Engineer: A helix methionine, with a histidine beside it, marks this site on small ribosomal subunit protein uS10. The target sequence is: MAGQKIRIRLKSYDHEVIDQSAKKIVETVTNAGATVVGPVPLPTEKNVFCVIRSPHKYKDSREHFEMRTHKRLIDIVDPTPKAVDSLMHIDLPADVNIEIKL

The starting antibody Fv, with heavy chain (HC) and light chain (LC) each numbered sequentially, is: VH: QVQLQQPGAELVKPGASVRLSCKASGYTFTSYVMYWVRQRPGQGLQSIGGIIPSIGIANFNERFKTKATLTVDKSSSIAYLQLNSLTSEDSAVYYCTRKKRGGGALALDYWGQGTLVTVSA VL: DIQMTQTTSSLSASLGDRVTISCRASQDISNKLNWYQQKPDGTVKLLIYYASKLHSGVSSRFSGSGSGTDYSLTIKNLEQEDIATYFCQQAFDPPITFGGGTKLEIK

Computed backbone of the complex, before any changes:
């Protein structure tokens, strides 16, 4: 495992939950003796939805609804077996999407 | 619906190895840690270890560090437990189970039906 | 490793009864305790997580309580389908460990 990097990408609609999750990951992995780079915020993804509110023919009224996806990136450099154990046991809420890659 | 599918039984000879499979369906396989748990006859449950499927890295209960190997096939969503140098003490039911996400405790929210491994003397 | 003790290994009760199953940890586990049901056919299901939280799809006849080192699972209005062995499991410190089980039988 020496010389490897583990990349963790987090996504959530809730910026407070994603920041708490990122902090928990960084603290847990650092306490296990691995070097951490991040958390780095990535650009927020916006999805805009347009819904016609008025069915009346006299006036075209539209509303725009927006959903924001917050993103965070964390790199673990030279992960130790202890750091991997910590990742297995860490509890992250289900509304945080987590993607872990080598 | 989440399912973990395991074969029902394996009959093996002492000294041999066996590889047990666990096919996952109904969820994103690579987003959840997979655990393996053993139950010997008349005894309780014993954790073997877990694997992070997306990166193929496993940890083990110290008791199983030389006995067991965990692997995955990500494309087929199958987790594998390999047991080496089998003895009659290894005769047990072996479960695969998924780590729950959220809730504040490491819980195992879905379980396979278990594979009965019998090591005949 | 944290030892989990279920002092009662076997318990008999009647349909409709209220039953309490106990579990004790060798140290404070801060409510990081889960309960499982193992049916006679070997099928295992999560019932309760984090001491008292009901897992999705589990009957509200099941409830969990306790803190520190002492925890309990309560089954009210006992039904035939509740014939099973019940296990507690700590999630405070690796490796996760299980109690020895309490087998519930219906008279």
């Amino acid at each position: 495992m020496a010389g490897q990097k583990i990349r963790i990408r987090l996504k959530s609609y809730d910026h407070e939950v994603i920041d708490q999750s990122a902090k928990k990951i960084v603290e847990t992995v650092t306490n296990a003796g691995a070097t951490v780079v991040g958390p780095v915020p990535l650009p927020t993804e916006k999805n805009v939805f347009c819904v016609i509110r008025s069915p009346h023919k006299y006036k075209d009224s539209r509303e725009h609804f927006e959903m924001r996806t917050h993103k965070r990136l964390i790199d673990i450099v030279d992960p130790t077996p202890k750091a991997v154990d910590s990742l297995m046991h860490i509890d992250l809420p289900a509304d945080v999407n987590i993607e872990i890659k080598l | 619906q989440v399912q973990l599918q395991q074969p029902g039984a394996e009959l093996v000879k002492p000294g041999a190895s066996v590889r047990l499979s666990c096919k996952a369906s109904g969820y994103t396989f690579t987003s959840y840690v997979m655990y393996w748990v053993r139950q010997r006859p008349g005894q309780g449950l014993q954790s073997i270890g877990g694997i992070i499927p997306s990166i193929g890295i496993a940890n083990f209960n110290e008791r199983f560090k030389t006995k067991a190997t965990l692997t995955v096939d990500k494309s087929s969503s199958i987790a594998y437990l390999q047991l080496n140098s089998l003895t009659s003490e290894d005769s047990a039911v072996y479960y695969c189970t998924r780590k729950k996400r959220g809730g504040g405790a490491l819980a195992l929210d879905y379980w396979g039906q278990g594979t009965l491994v019998t090591v005949s003397a | 490793d944290i030892q989990m003790t279920q002092t009662t290994s076997s318990l008999s009760a009647s349909l409709g009864d209220r039953v309490t199953i106990s579990c004790r940890a060798s140290q404070d586990i801060s409510n990081k305790l889960n309960w499982y049901q193992q049916k006679p056919d070997g099928t295992v299901k999560l019932l309760i997580y984090y001491a008292s939280k009901l897992h999705s799809g589990v009957s509200s006849r099941f409830s969990g309580s306790g803190s520190g080192t002492d925890y309990s699972l309560t089954i009210k209005n006992l039904e035939q389908e509740d014939i099973a062995t019940y296990f507690c499991q700590q999630a405070f410190d690796p490796p996760i460990t299980f109690g020895g089980g309490t087998k519930l039988e219906i008279k």

Analyst: That methionine is target M88, and the site extends over neighbouring loops and strands. All structures and outcomes here are computed, not measured.

Engineer: The starting design is the reference. What does HC A58Y, in CDR-H2, do?

Analyst: It ranks worse. HC A58 only grazes target M88, and the tyrosine variant cannot be placed reliably. The ring may be too bulky here.

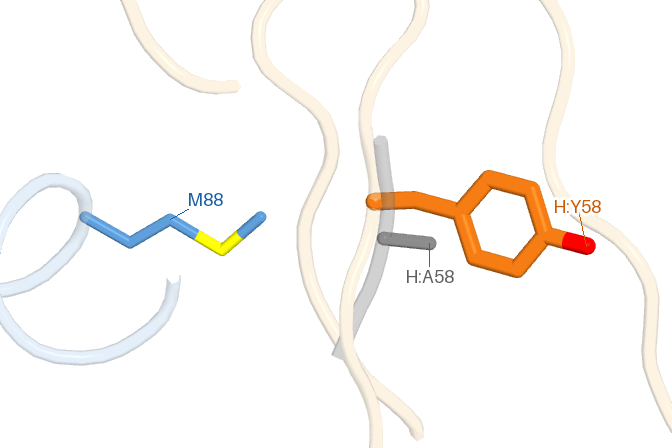
HC A58Y beside target M88, with the old side chain gray, the new one orange and target residues blue. The close-ups each come from a single predicted structure, whose polar contacts are dashed; the description keeps to bonds found in a majority of the models.

Engineer: And HC I55T, in the same loop?

Analyst: Predicted binding is reduced. HC I55 rests against target I100, K101 and L102. Smaller, polar threonine probably covers this largely nonpolar patch less well, though its placement is uncertain.

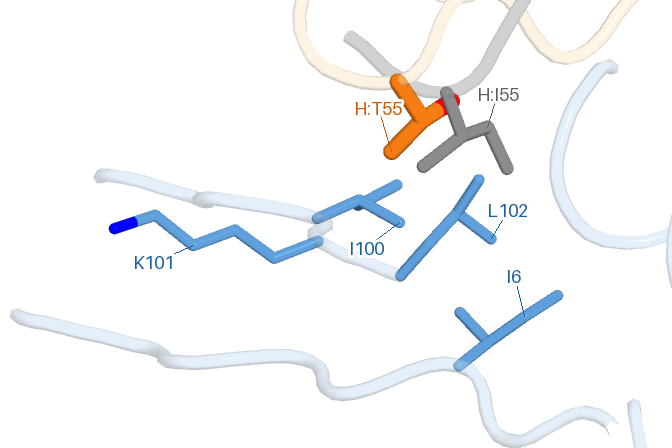
HC I55T with target I6, I100, K101 and L102.

Engineer: What about a larger residue, HC I55Y?

Analyst: The calculation disfavors it too, and finds no dependable binding mode. With both threonine and tyrosine behind, the patch seems to suit isoleucine's size and nonpolar character.

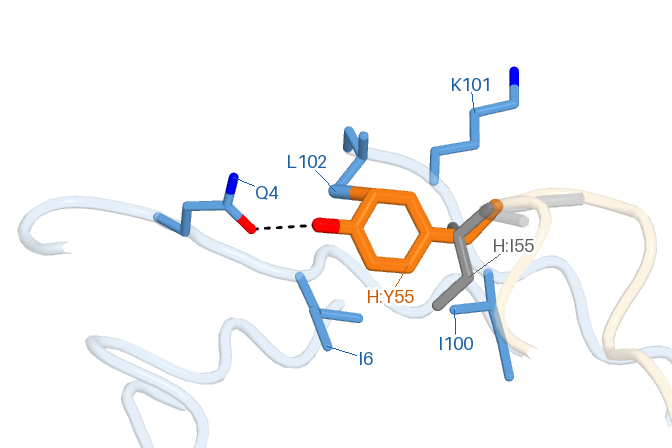
HC I55Y with target Q4, I6, I100, K101 and L102.

Engineer: How does HC G104I fare in CDR-H3?

Analyst: The modelled interface deteriorates. HC G104 hydrogen-bonds to target D91 through its backbone, while the variant's geometry is unresolved. Glycine allows backbone angles that branched isoleucine resists, which may matter here.

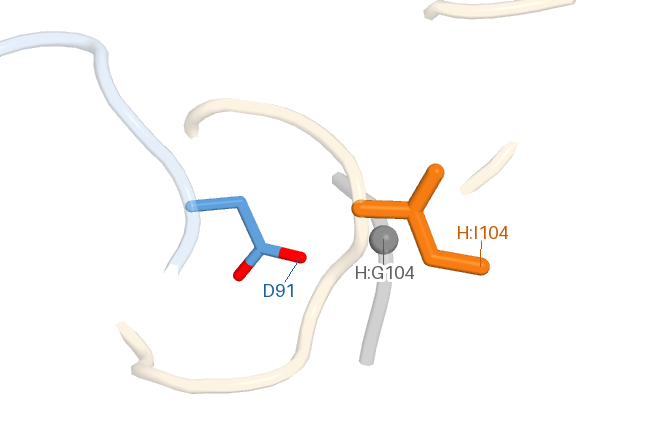
HC G104I near target D91.

Engineer: Back in CDR-H2, what comes of HC A58I?

Analyst: It ranks worse, with no trustworthy arrangement to inspect. Neither larger side chain improves on alanine's glancing contact with target M88, so room may be limited.

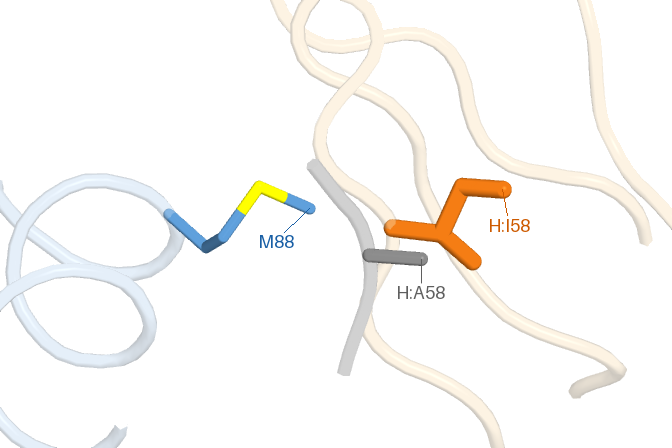
HC A58I beside target M88.

Engineer: What happens with HC G104E?

Analyst: Predicted binding is reduced, and the docking is uncertain. Glutamate could repel target D91, but uncharged isoleucine also loses, so giving up glycine is the simpler shared explanation.

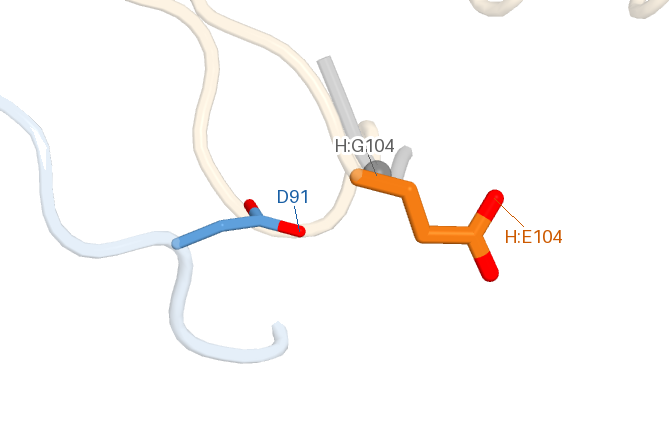
HC G104E near target D91.

Engineer: This round combines HC K99I/G102M/G104R/A105K in CDR-H3. What is the result?

Analyst: The set is disfavored. In the reference, HC K99 bonds to the backbone of target I90, HC G102 to target D91 and L92, and HC G104 to target D91, which HC A105 brushes. This polar network may be disrupted, but the variant has no settled position and no substitution can be singled out.

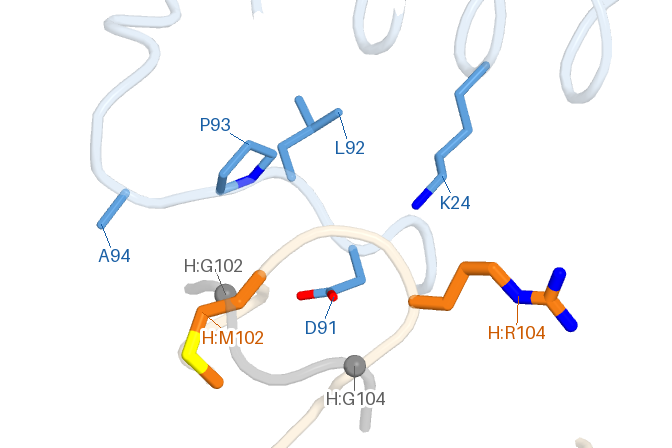
An overlay of HC G104R and G102M with target K24, D91, L92, P93 and A94.

Engineer: And HC Y35F, in CDR-H1?

Analyst: The modelled interface improves, making this the reference. Tyrosine hydrogen-bonds to target H89, whereas phenylalanine, lacking the hydroxyl, packs against target M88. A nonpolar ring beside methionine is apparently worth more than that bond.

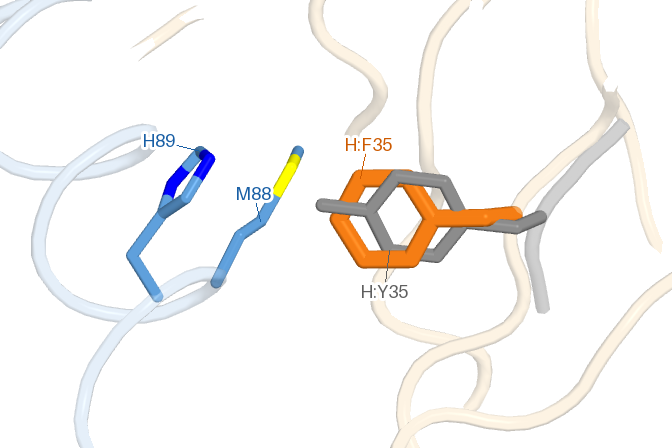
HC Y35F with target M88 and H89.

Engineer: How about HC S31K/S54I/I55N/R101N, across the heavy-chain CDRs?

Analyst: It ranks far worse and cannot be docked with confidence. In the reference, HC S31 skims target I98, HC S54 bonds to the backbone of target I100, and HC I55 covers the nearby patch, now including target I6. HC R101 bonds to the backbone at target L92, P93 and V96. Any of these changes could contribute.

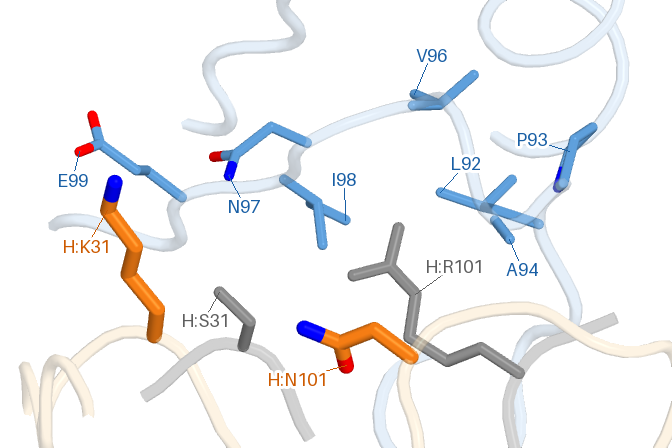
HC R101N and S31K with target L92, P93, A94 and V96 through E99.

Engineer: What does HC S54Y do alone?

Analyst: Predicted binding is sharply reduced. Serine fits against target I100 and bonds to its backbone. Tyrosine's hydroxyl sits much farther out and probably cannot do the same, although the variant's placement is unreliable.

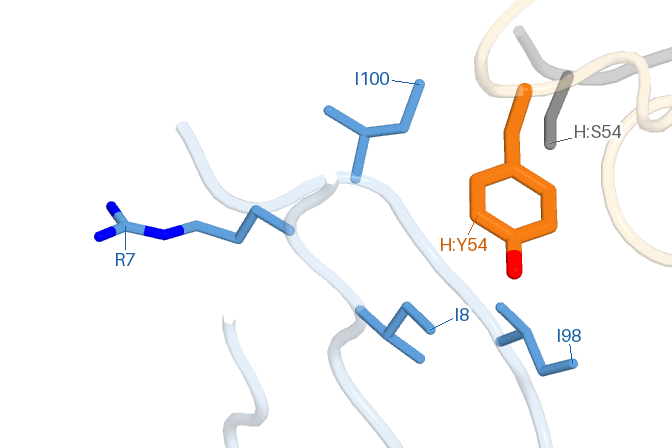
HC S54Y with target R7, I8, I98 and I100.

Engineer: And HC S31A/S54R/I55L/G102D?

Analyst: The calculation strongly disfavors it and yields no credible complex. It alters both CDR-H2 residues that meet target I100, along with the glycine bonded to target D91 and L92. Losing HC S54 is a plausible cause, but is not isolated here.

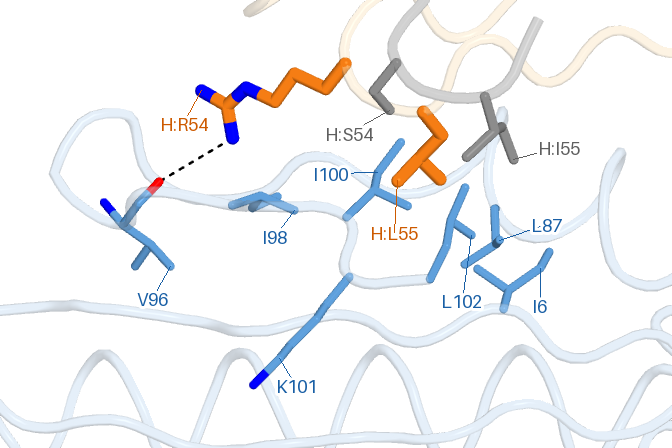
HC I55L and S54R with target I6, L87, V96, I98, I100, K101 and L102.

Engineer: What about HC R101L, in CDR-H3?

Analyst: It ranks far better and becomes the reference. Arginine's bonds to the target backbone at L92, P93 and V96 give way to leucine packing against target I100. LC Y50 gains a hydrogen bond to target D91, while HC G102 and G103 lose theirs. HC S54 stops packing against target I100 but keeps its bond. Covering a nonpolar strand residue with leucine probably costs less than holding a charged, flexible arginine nearby.

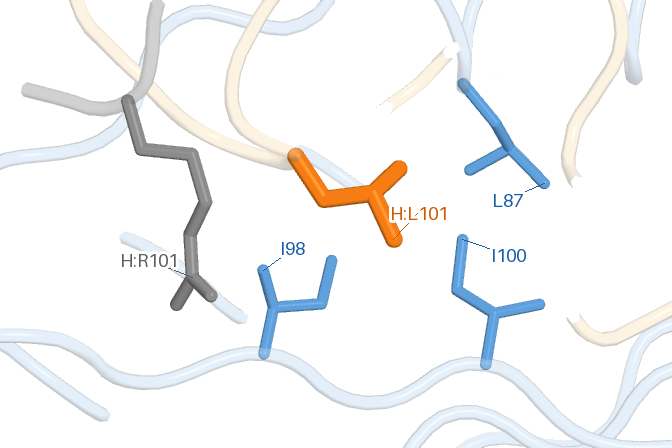
An overlay of HC R101L with target L87, I98 and I100.

Engineer: How does HC S54Y/A105K/L106Q fare together with LC P94T, in CDR-L3?

Analyst: The modelled interface deteriorates markedly. HC Q106 trades leucine's packing on target H89 for contact with target D91 and a bond to the backbone of target I90. LC T94 keeps proline's packing and adds a bond to target D85, while HC K105 finds no lasting partner. HC Y54 loses serine's bond and only brushes target L102. The bonds from HC N59 to target P81 and LC Y50 to target D91 also go. HC S54Y is a suspect, given its earlier result alone.

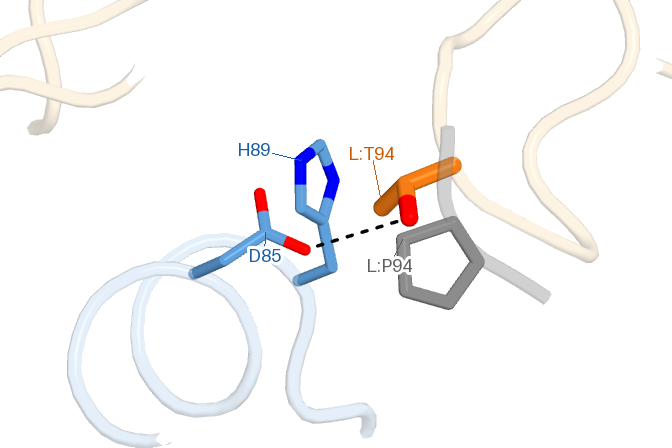
LC P94T with target D85 and H89.

Engineer: What does HC V33I change in CDR-H1?

Analyst: Predicted binding is essentially unchanged, so the reference keeps valine. Either side chain lies against target M88. HC L106 loses its packing on target H89, and the extra carbon brings no evident net gain.

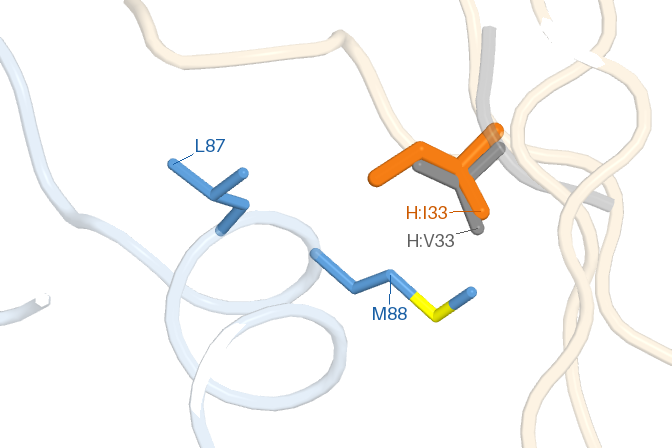
HC V33I with target L87 and M88.

Engineer: And HC S31K/P53T/G102D/L106V?

Analyst: The calculation favors it, and it becomes the reference. HC G102's backbone bond with target L92 gives way to aspartate bonding to target N97 and the backbone of target I98. HC G103 pairs with the backbone of target V96, and position 106 shifts from target H89 to D91. HC I52 gains packing on target L87, and HC K99 swaps a backbone bond to target M88 for packing. HC positions 31 and 53 have no stable target contact before or after. A better fit along the strand may explain the gain, but no substitution is isolated, and HC S31K and G102D each also appear in a losing set.

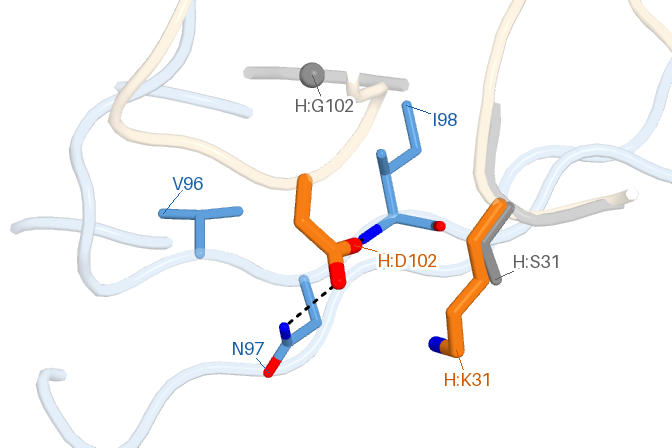
An overlay of HC G102D and S31K with target V96, N97 and I98.

Engineer: Which design is best overall?

Analyst: The one carrying HC S31K/Y35F/P53T/R101L/G102D/L106V. It ranks far better than the start, with a confidently predicted interface. Its sequence is: VH: QVQLQQPGAELVKPGASVRLSCKASGYTFTKYVMFWVRQRPGQGLQSIGGIITSIGIANFNERFKTKATLTVDKSSSIAYLQLNSLTSEDSAVYYCTRKKLDGGAVALDYWGQGTLVTVSA VL: DIQMTQTTSSLSASLGDRVTISCRASQDISNKLNWYQQKPDGTVKLLIYYASKLHSGVSSRFSGSGSGTDYSLTIKNLEQEDIATYFCQQAFDPPITFGGGTKLEIK

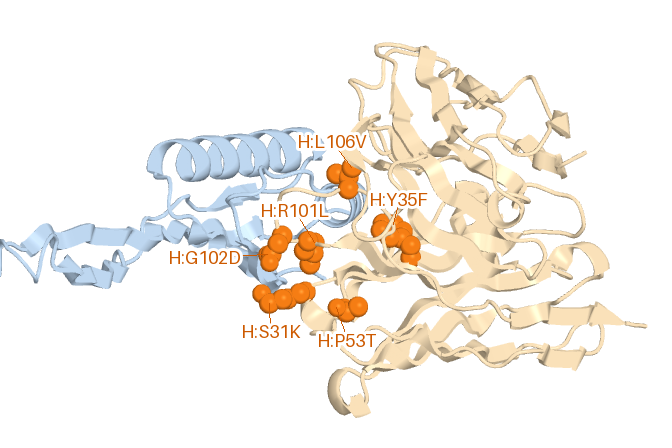
The final complex, with the target pale blue, the binder pale orange and side chains differing from the start as orange spheres.

Engineer: So what does this target want from a binder?

Analyst: The predictions favor nonpolar cover over target M88 and I100. HC F35, I52 and valine or isoleucine at position 33 serve the methionine. HC L101 and I55 serve target I100, with the latter also reaching target I6 and L102.

Polar contacts surround that core. The small hydroxyl side chain of HC S54 bonds to the target backbone at I100, HC N59 at P81, HC K99 at I90 and HC D102 at I98. Flexible HC G103 and G104 pair with the target backbone at V96 and L92. Target D91 takes a hydrogen bond from LC Y50 and a salt bridge from LC K32, although that lysine also lies near the like charge of target K24.

The calculations argue against bulk at HC positions 54 and 58, threonine or tyrosine at HC 55, and replacing HC G104. They also discourage keeping a hydrogen bond for its own sake, since HC Y35F and R101L both rank better while trading bonds for nonpolar packing.